Interviewer: Which surface of the target does this nanobody cover?

Designer: A largely helical face of an Hpt domain-containing protein from Bacteroidota, where hydrophobic side chains lie beside a polar loop. Every structure and binding effect here is computed, not measured.

Interviewer: The target sequence is: MDNLMAISRQNHSFVREILEVYLTSTPKDLDKLEHHVHDKNWEMVRYFAHKLKSSSFTIGFDKGYRIFQTMEDIIKDQQDVSVIPEHLDQAQRLCHEAQVQVKIELSSYV

The starting nanobody is: DVQLVESGGGLVQAGGSLGLSCAASGTDGAFIGMGWYRQAPGKQREMVATSVIGSPPKYADSAKGRFTISRDNAKNTVYLQMNSLKPEDTAVYYCNYVQFPTIRDAREYWGQGTQVTVSS

Folding the sequences together gives this model.
């Protein structure tokens, strides 16, 4: 159920800015993450997973937060990294859906 | 309930400086946007400075070069350092905080304001 106790008109541009930062940064960070997964550079994978986790938290994207936390934890806890490419595929799909939803929400803040 | 408390306002001579602060309490949630707005007598409230995680600060043209916004996320506190103050800066200054519990549910919070008066 949407919370219609929403943002005052004078603050619409501020909310749009927050959402636009997500749309600007996420494709670039996902490209970097994908590159490092393919190169098996696990330190950088952990770095970009952490960054994407924080970005997801910023806009209330819980599914993104959780998948990136899982990727981060697999590397931190020295688990089997061979599952990381599958998690990357899932993360890319989830972030695409989130970007679509963010674009929809942007139209609410003219 | 989230509560925002501004402090640091007062009377200062033109050319002087003031530091404002605003602390949030009443929630564990992170605040993604923090900002300062002001309302001068007879005018509409206007943006002065905003801080969004992951972005450089933004300033109104009237504030650029004179005001600096900063934040302490651990204390949920935003600051505004105001230098080279002019009589035109006289206003009630309000802090505003934004968080997103979900993508669809942005919430904003406003303080009650602190008076800044700049004498000529």
């Amino acid at each position: 159920m949407d919370n219609l106790m929403a943002i005052s008109r004078q603050n619409h541009s501020f909310v749009r800015e927050i959402l636009e930062v997500y749309l600007t940064s996420t494709p670039k960070d996902l490209d970097k993450l994908e590159h490092h997964v393919h190169d098996k550079n696990w330190e950088m994978v952990r770095y970009f997973a952490h960054k994407l986790k924080s970005s997801s938290f910023t806009i209330g994207f819980d599914k993104g937060y959780r998948i990136f936390q899982t990727m981060e934890d697999i590397i931190k806890d020295q688990q089997d990294v061979s599952v990381i490419p599958e998690h990357l595929d899932q993360a890319q799909r989830l972030c695409h859906e989130a970007q679509v939803q963010v674009k929809i929400e942007l139209s609410s803040y003219v | 309930d989230v509560q925002l408390v501004e402090s640091g306002g007062g009377l200062v001579q033109a050319g002087g400086s003031l530091g404002l602060s605003c602390a949030a309490s009443g929630t564990d949630g992170a605040f993604i946007g923090m900002g300062w707005y002001r309302q001068a007598p007879g005018k509409q409230r206007e943006m002065v400075a905003t801080s969004v995680i992951g972005s450089p600060p933004k300033y109104a043209d009237s504030a650029k070069g004179r005001f600096t916004i900063s934040r302490d996320n651990a204390k949920n506190t935003v600051y505004l350092q105001m230098n080279s103050l002019k009589p035109e800066d006289t206003a009630v200054y309000y802090c505003n905080y934004v968080q997103f519990p979900t993508i669809r549910d942005a919430r904003e919070y406003w303080g009650q304001g602190t008076q800044v008066t700049v004498s000529s």

Both are numbered sequentially, without an antibody scheme. Where do they meet?

Designer: The binder's CDR3 lays V98, F100 and I103 across a patch including target F14, I18 and I59. CDR1 and CDR2 flank it, and framework Y37 hydrogen-bonds to target N11.

Interviewer: What does the binder mutation Y109R do?

Designer: It is predicted to bind more tightly. At this end of CDR3, tyrosine has no lasting contact, whereas arginine lies against target N3 and L4, probably helped by its long, flexible chain. This variant becomes the working design.

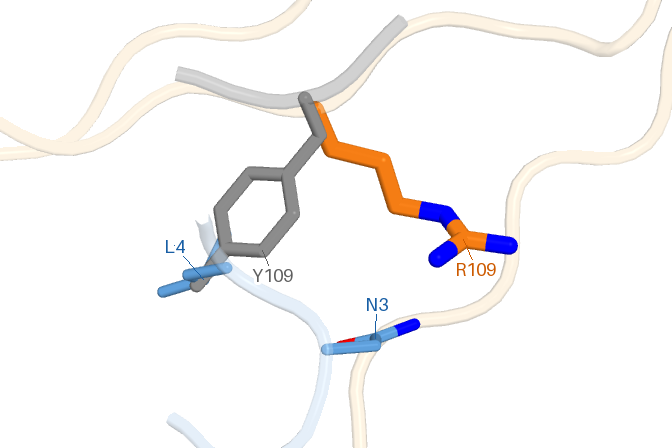
Y109R is shown beside target N3 and L4, with the old side chain gray, the new one orange and target residues blue. Only one of the repeated predictions is pictured each time, with dashes for its possible hydrogen bonds; a bond that most other predictions lack is treated as absent in the text.

Interviewer: And reversing that charge with R109E?

Designer: That underperforms in silico. Contact with target N3 and L4 disappears, perhaps because glutamate is shorter or its charge suits the site poorly. Arginine stays.

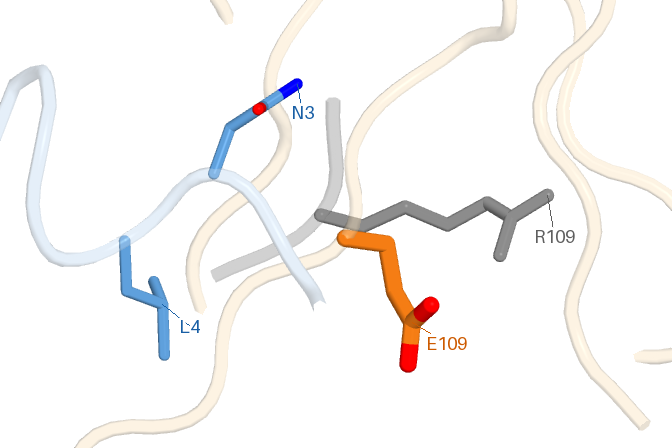
R109E is shown with target N3 and L4.

Interviewer: How does G33A/P101E fare?

Designer: The pair is computed to be favorable and joins the working design. In CDR1, alanine rests on target F14 and I18, which glycine only grazes, so its methyl may fill a gap. In CDR3, proline's marginal contact with target G60 gives way to a glutamate near the like-charged target D2. Alanine is easier to rationalize, but neither mutation can be credited alone.

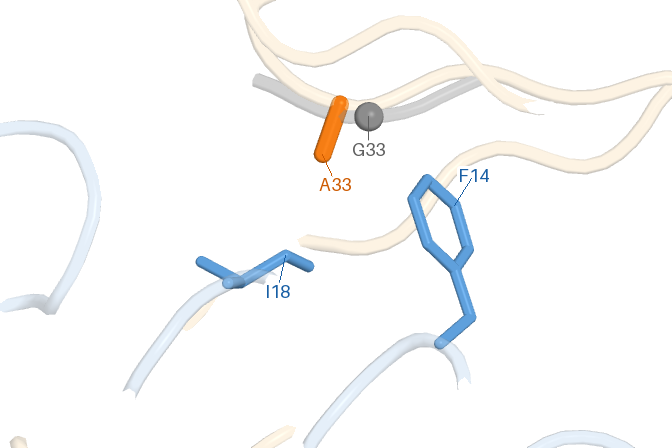
G33A appears beside target F14 and I18.

Interviewer: What about A106I in CDR3?

Designer: It is predicted to bind much more weakly. Both side chains touch target I7 and V15, so the branched bulk finds no new partner and may displace the loop. The binder's N-terminal D1 and V2 also lose their hold on target N3 and L4.

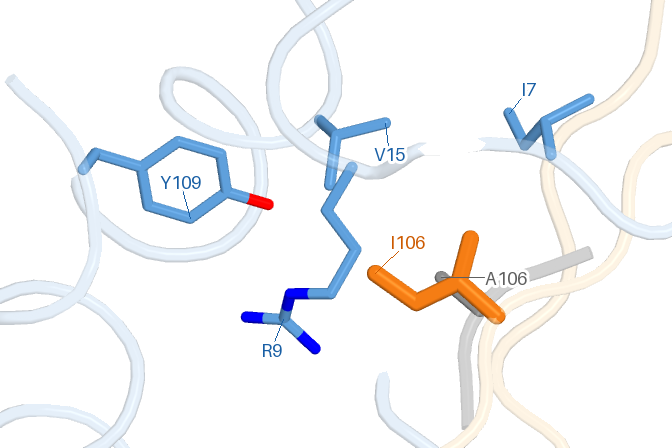
A106I is drawn with target I7, R9, V15 and Y109.

Interviewer: And F100L/E101S, in the same loop?

Designer: That underperforms badly in silico. Leucine keeps target V15, L19 and I59 and makes backbone hydrogen bonds to T58 and G60, but loses I18, and the binder shifts. Serine removes the charge near target D2 and just brushes G60. The missing ring may matter, though the effects are entangled.

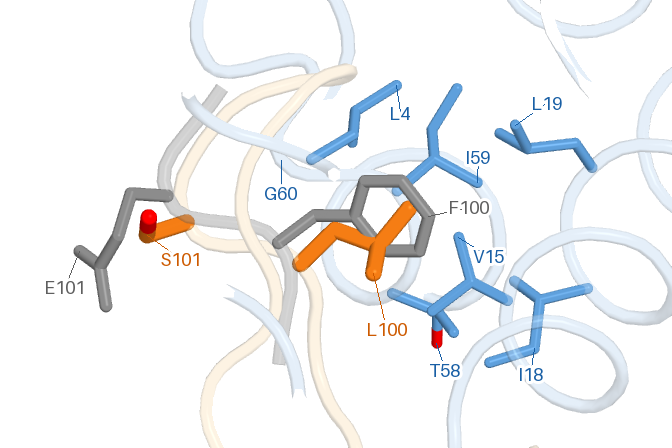
F100L/E101S is shown among target V15, I18, L19, T58, I59 and G60.

Interviewer: What happens next door with T102F?

Designer: It is computed to be strongly unfavorable. Either residue only skims target I59 and G60, so local contacts don't explain it. Elsewhere, CDR1 gains contacts, including a salt bridge to target K53, while the binder's N-terminus lets go.

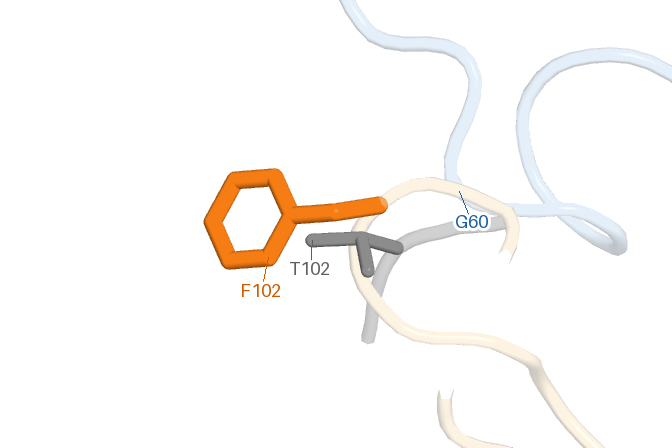
T102F appears near target G60.

Interviewer: How about I32D/Y97P?

Designer: Predicted binding is far weaker, and no reliable bound arrangement emerges. I32 in CDR1 had covered target F57 and T58, and Y97 in CDR3 had met target L4. Burying a charge or putting proline into a strand could each be responsible.

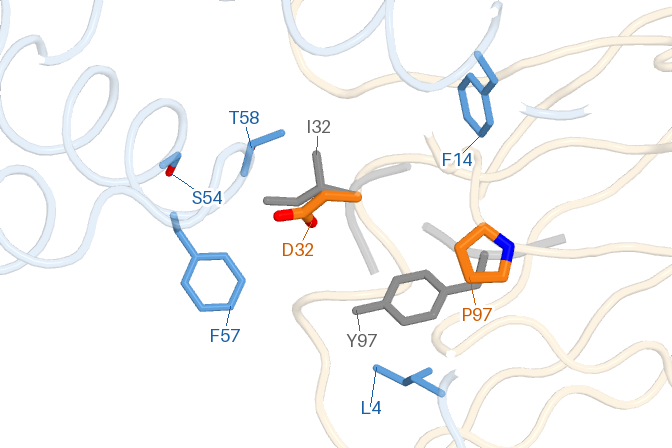
I32D/Y97P is overlaid on the earlier pose, with target L4, F57 and T58.

Interviewer: What does F100Y give?

Designer: It is predicted to bind much more weakly. Tyrosine hydrogen-bonds to target E105 and the T58 backbone but, like leucine, loses I18. The binder's N-terminal contacts go too. Accommodating the hydroxyl may pull the ring from its hydrophobic seat.

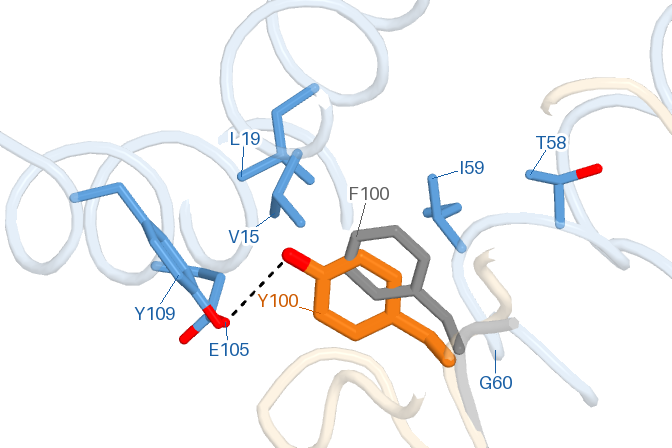
F100Y is drawn with target V15, L19, T58, I59 and E105.

Interviewer: And R104I, further along CDR3?

Designer: It underperforms in silico. Both residues lie against target E105, but isoleucine cannot complement that acid's charge, a plausible cost. Binder I32 also loses target F57, and binder Y97 loses target L4.

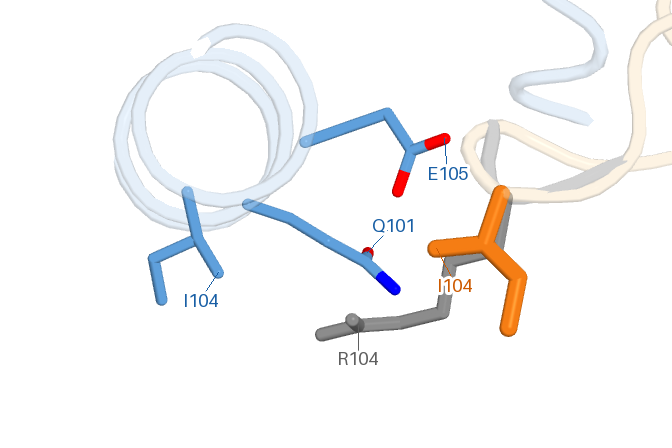
R104I is shown with target Q101, I104 and E105.

Interviewer: In CDR2, what does V52Y do?

Designer: The mutation is computed to be very unfavorable. Valine sits against target F14, while tyrosine gives that up and scarcely reaches E17. The ring seems too large for the space.

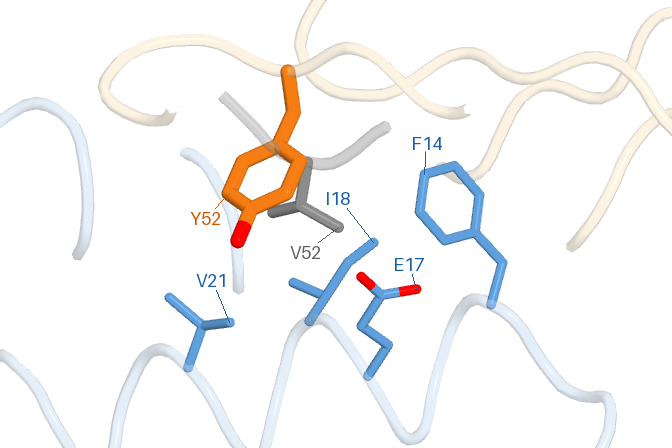
V52Y appears beside target F14, E17, I18 and V21.

Interviewer: And T50W/I103M together?

Designer: They underperform by a wide margin in silico. In CDR2, tryptophan keeps target F14 but forfeits threonine's hydrogen bond to E17. In CDR3, methionine retains most of isoleucine's partners, but loses target V102 and the backbone hydrogen bond with I59. Either change could hurt, and new CDR2 contacts with target E17 apparently don't compensate.

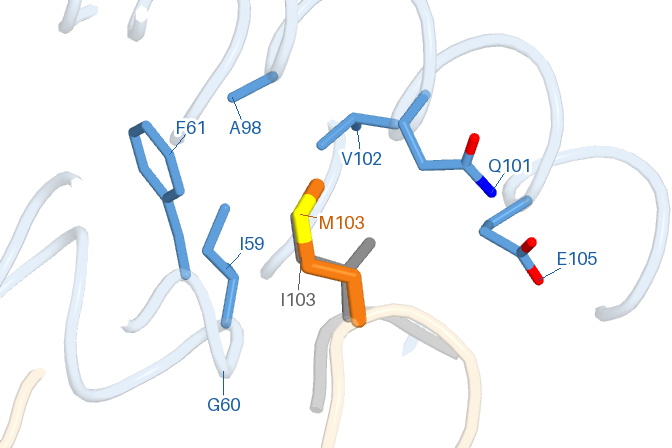
I103M is shown among target I59, F61, A98, Q101 and V102.

Interviewer: What comes of A33D?

Designer: This variant is predicted to bind far more weakly, with no dependable placement on the target. Alanine had nestled against target F14 and I18, where a carboxylate would probably shed water without finding a polar partner.

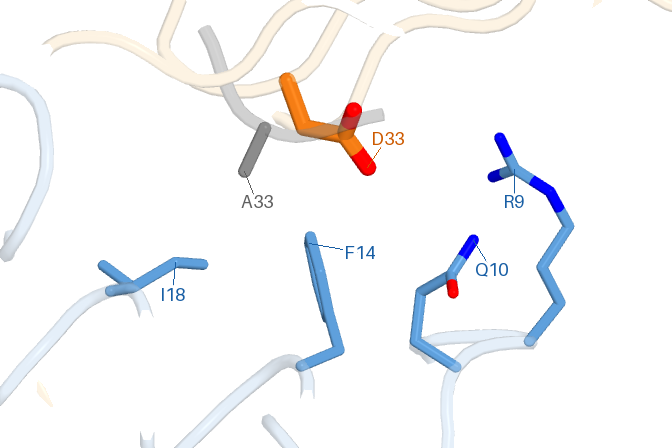
A33D is drawn with target R9, Q10, F14 and I18.

Interviewer: And T102V?

Designer: It is computed to be strongly unfavorable, and its docking is uncertain. Threonine's faint contacts with target I59 and G60 don't account for that. Since similarly sized valine and larger phenylalanine both fare poorly, the hydroxyl may help shape CDR3.

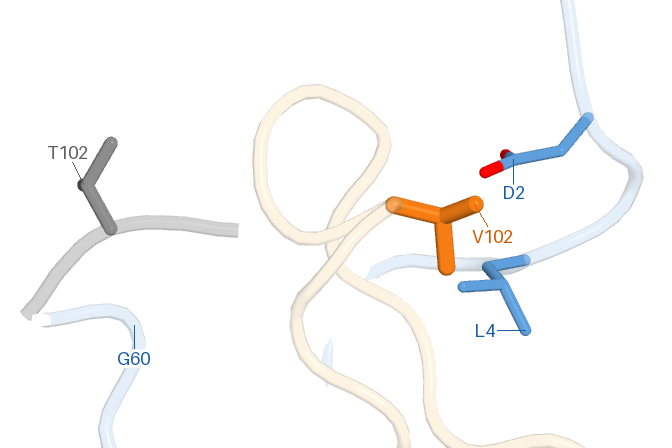
T102V is overlaid on the earlier pose, near target D2, L4 and G60.

Interviewer: How does A106P compare?

Designer: It outperforms the working design in silico and is carried forward. Proline keeps alanine's contacts with target I7 and V15 and adds a backbone hydrogen bond to I7, necessarily through its carbonyl. Its compact ring may steady the loop in a way isoleucine cannot. Binder V52 also gains target E17 and V21, although binder W110 loses target Q10.

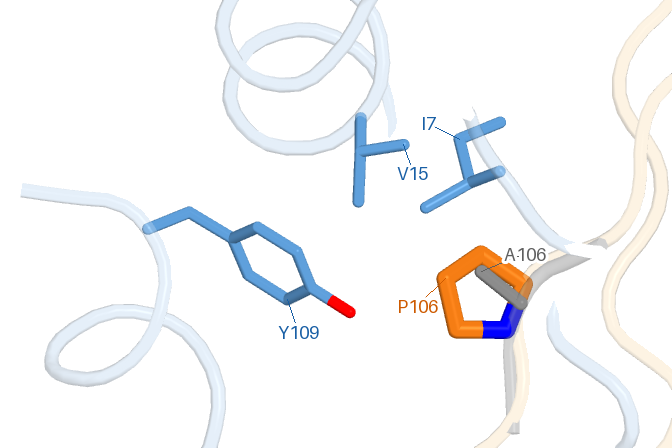
A106P appears beside target I7, V15 and Y109.

Interviewer: What about I32V/A33L in CDR1?

Designer: The pair is predicted to bind much more weakly. Valine keeps target T58 but loses S54 and S55, leucine keeps F14 but loses I18, and the binder moves. Leucine may overfill its space or valine may fall short; this variant can't distinguish them.

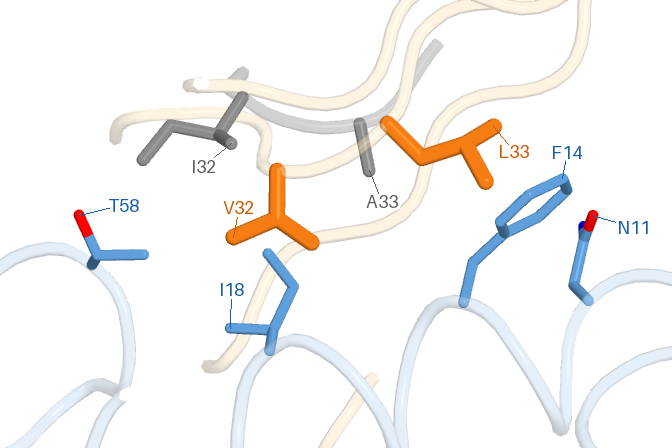
I32V/A33L is shown with target F14, I18 and T58, the old binder overlaid on the new pose.

Interviewer: And V98N in CDR3?

Designer: It underperforms severely in silico, leaving no trustworthy complex. Valine had touched target I7, F14 and I18, nonpolar side chains that would presumably leave asparagine's amide without hydrogen bonds.

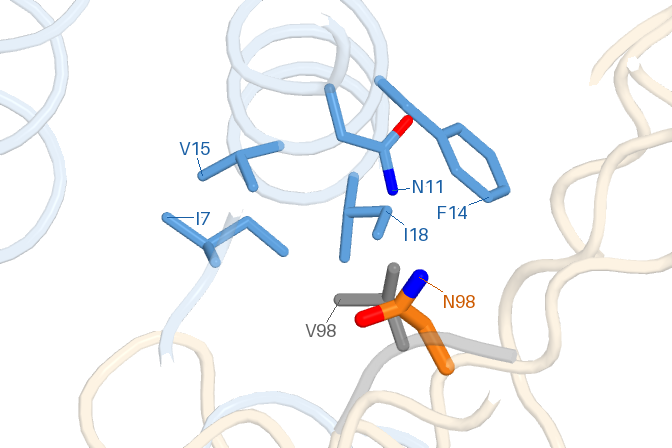
V98N is overlaid on the earlier pose, among target I7, F14 and I18.

Interviewer: What does R107L/R109N do?

Designer: It is computed to be highly unfavorable, and the binder's position is unresolved. R107 had rested on target L4 and M5, and R109 on target N3. Shorter, neutral replacements may release that N-terminal stretch, though their separate shares are unknown.

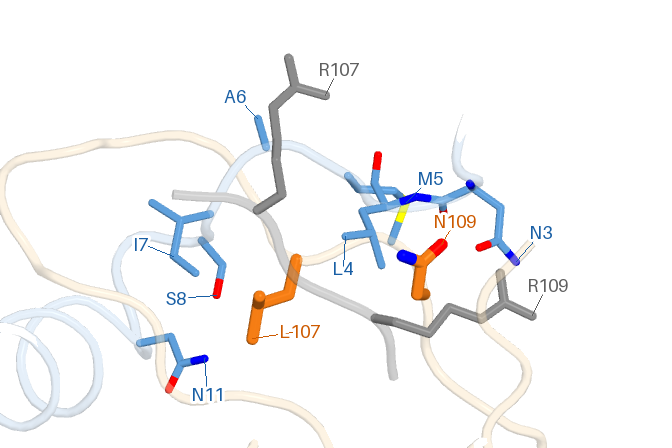
R107L/R109N is overlaid on the earlier pose, along target N3, L4 and M5.

Interviewer: How about E101D?

Designer: It is predicted to bind more weakly. Aspartate no longer sits close to target D2 and only grazes G60. Easing a repulsion ought to help, so the local contacts don't explain the result. Losing the binder's N-terminal contacts with target N3 and L4 may contribute.

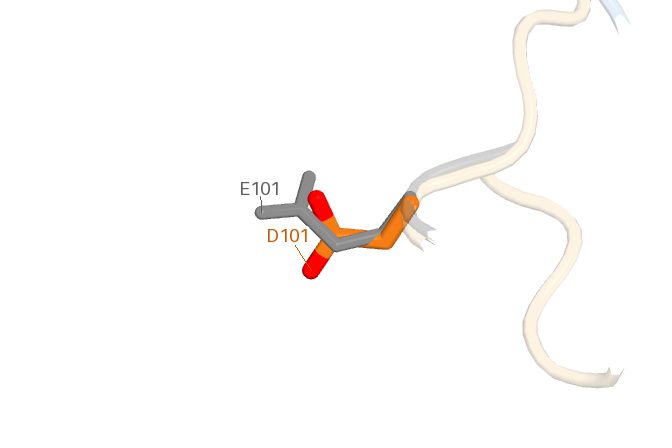
E101D is shown with no target residue close enough to draw.

Interviewer: And F100G/I103F?

Designer: That greatly underperforms in silico, with no convincing bound structure. F100 had contacted target V15, I18, L19, T58 and I59, while I103 bridged target I59 and the helix bearing A98, Q101 and V102. Glycine probably leaves a cavity and phenylalanine may crowd its site, but neither is tested alone.

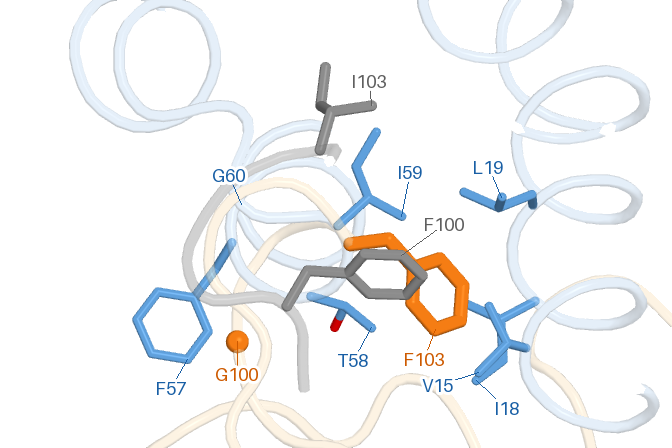
F100G/I103F is overlaid on the earlier pose, with target V15, I18, L19, T58 and I59.

Interviewer: Which design comes out best overall?

Designer: The one carrying G33A/P101E/A106P/Y109R. It is predicted to bind far more tightly than the start, with a confidently modelled interface. Its sequence is: DVQLVESGGGLVQAGGSLGLSCAASGTDGAFIAMGWYRQAPGKQREMVATSVIGSPPKYADSAKGRFTISRDNAKNTVYLQMNSLKPEDTAVYYCNYVQFETIRDPRERWGQGTQVTVSS

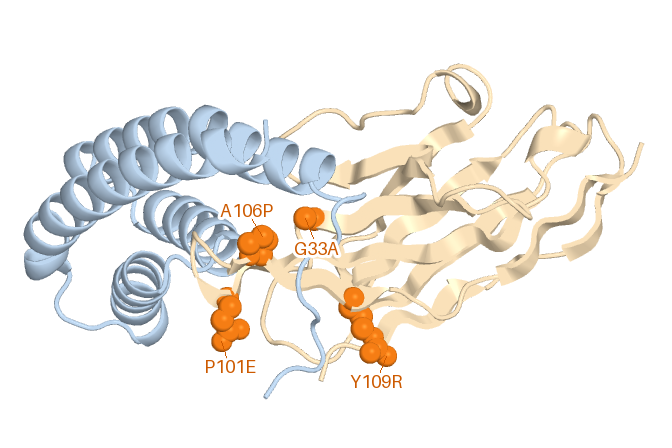
The final complex shows the target pale blue, the binder pale orange and side chains differing from the start as orange spheres.

Interviewer: So what does this target want from a binder?

Designer: The predictions favor closely fitted hydrophobic side chains: binder A33 and V98 against target F14 and I18, a compact V52 beside them, and binder F100 and I103 around target I59. Along the target's N-terminal loop, they favor proline at binder position 106 and arginine at 109, probably with R107. Polar contacts complete the modelled interface, with binder Y37, N96 and E108 bonding to target N11, and binder T50 to target E17. Binder E101, T102 and R104 are also preferred to the replacements tried.

They disfavor charged or polar groups on the hydrophobic patch, bulky residues at binder positions 52, 106 and probably 33, and an acid at 109. Even an added hydroxyl on F100 carries a large predicted cost, despite the new hydrogen bonds.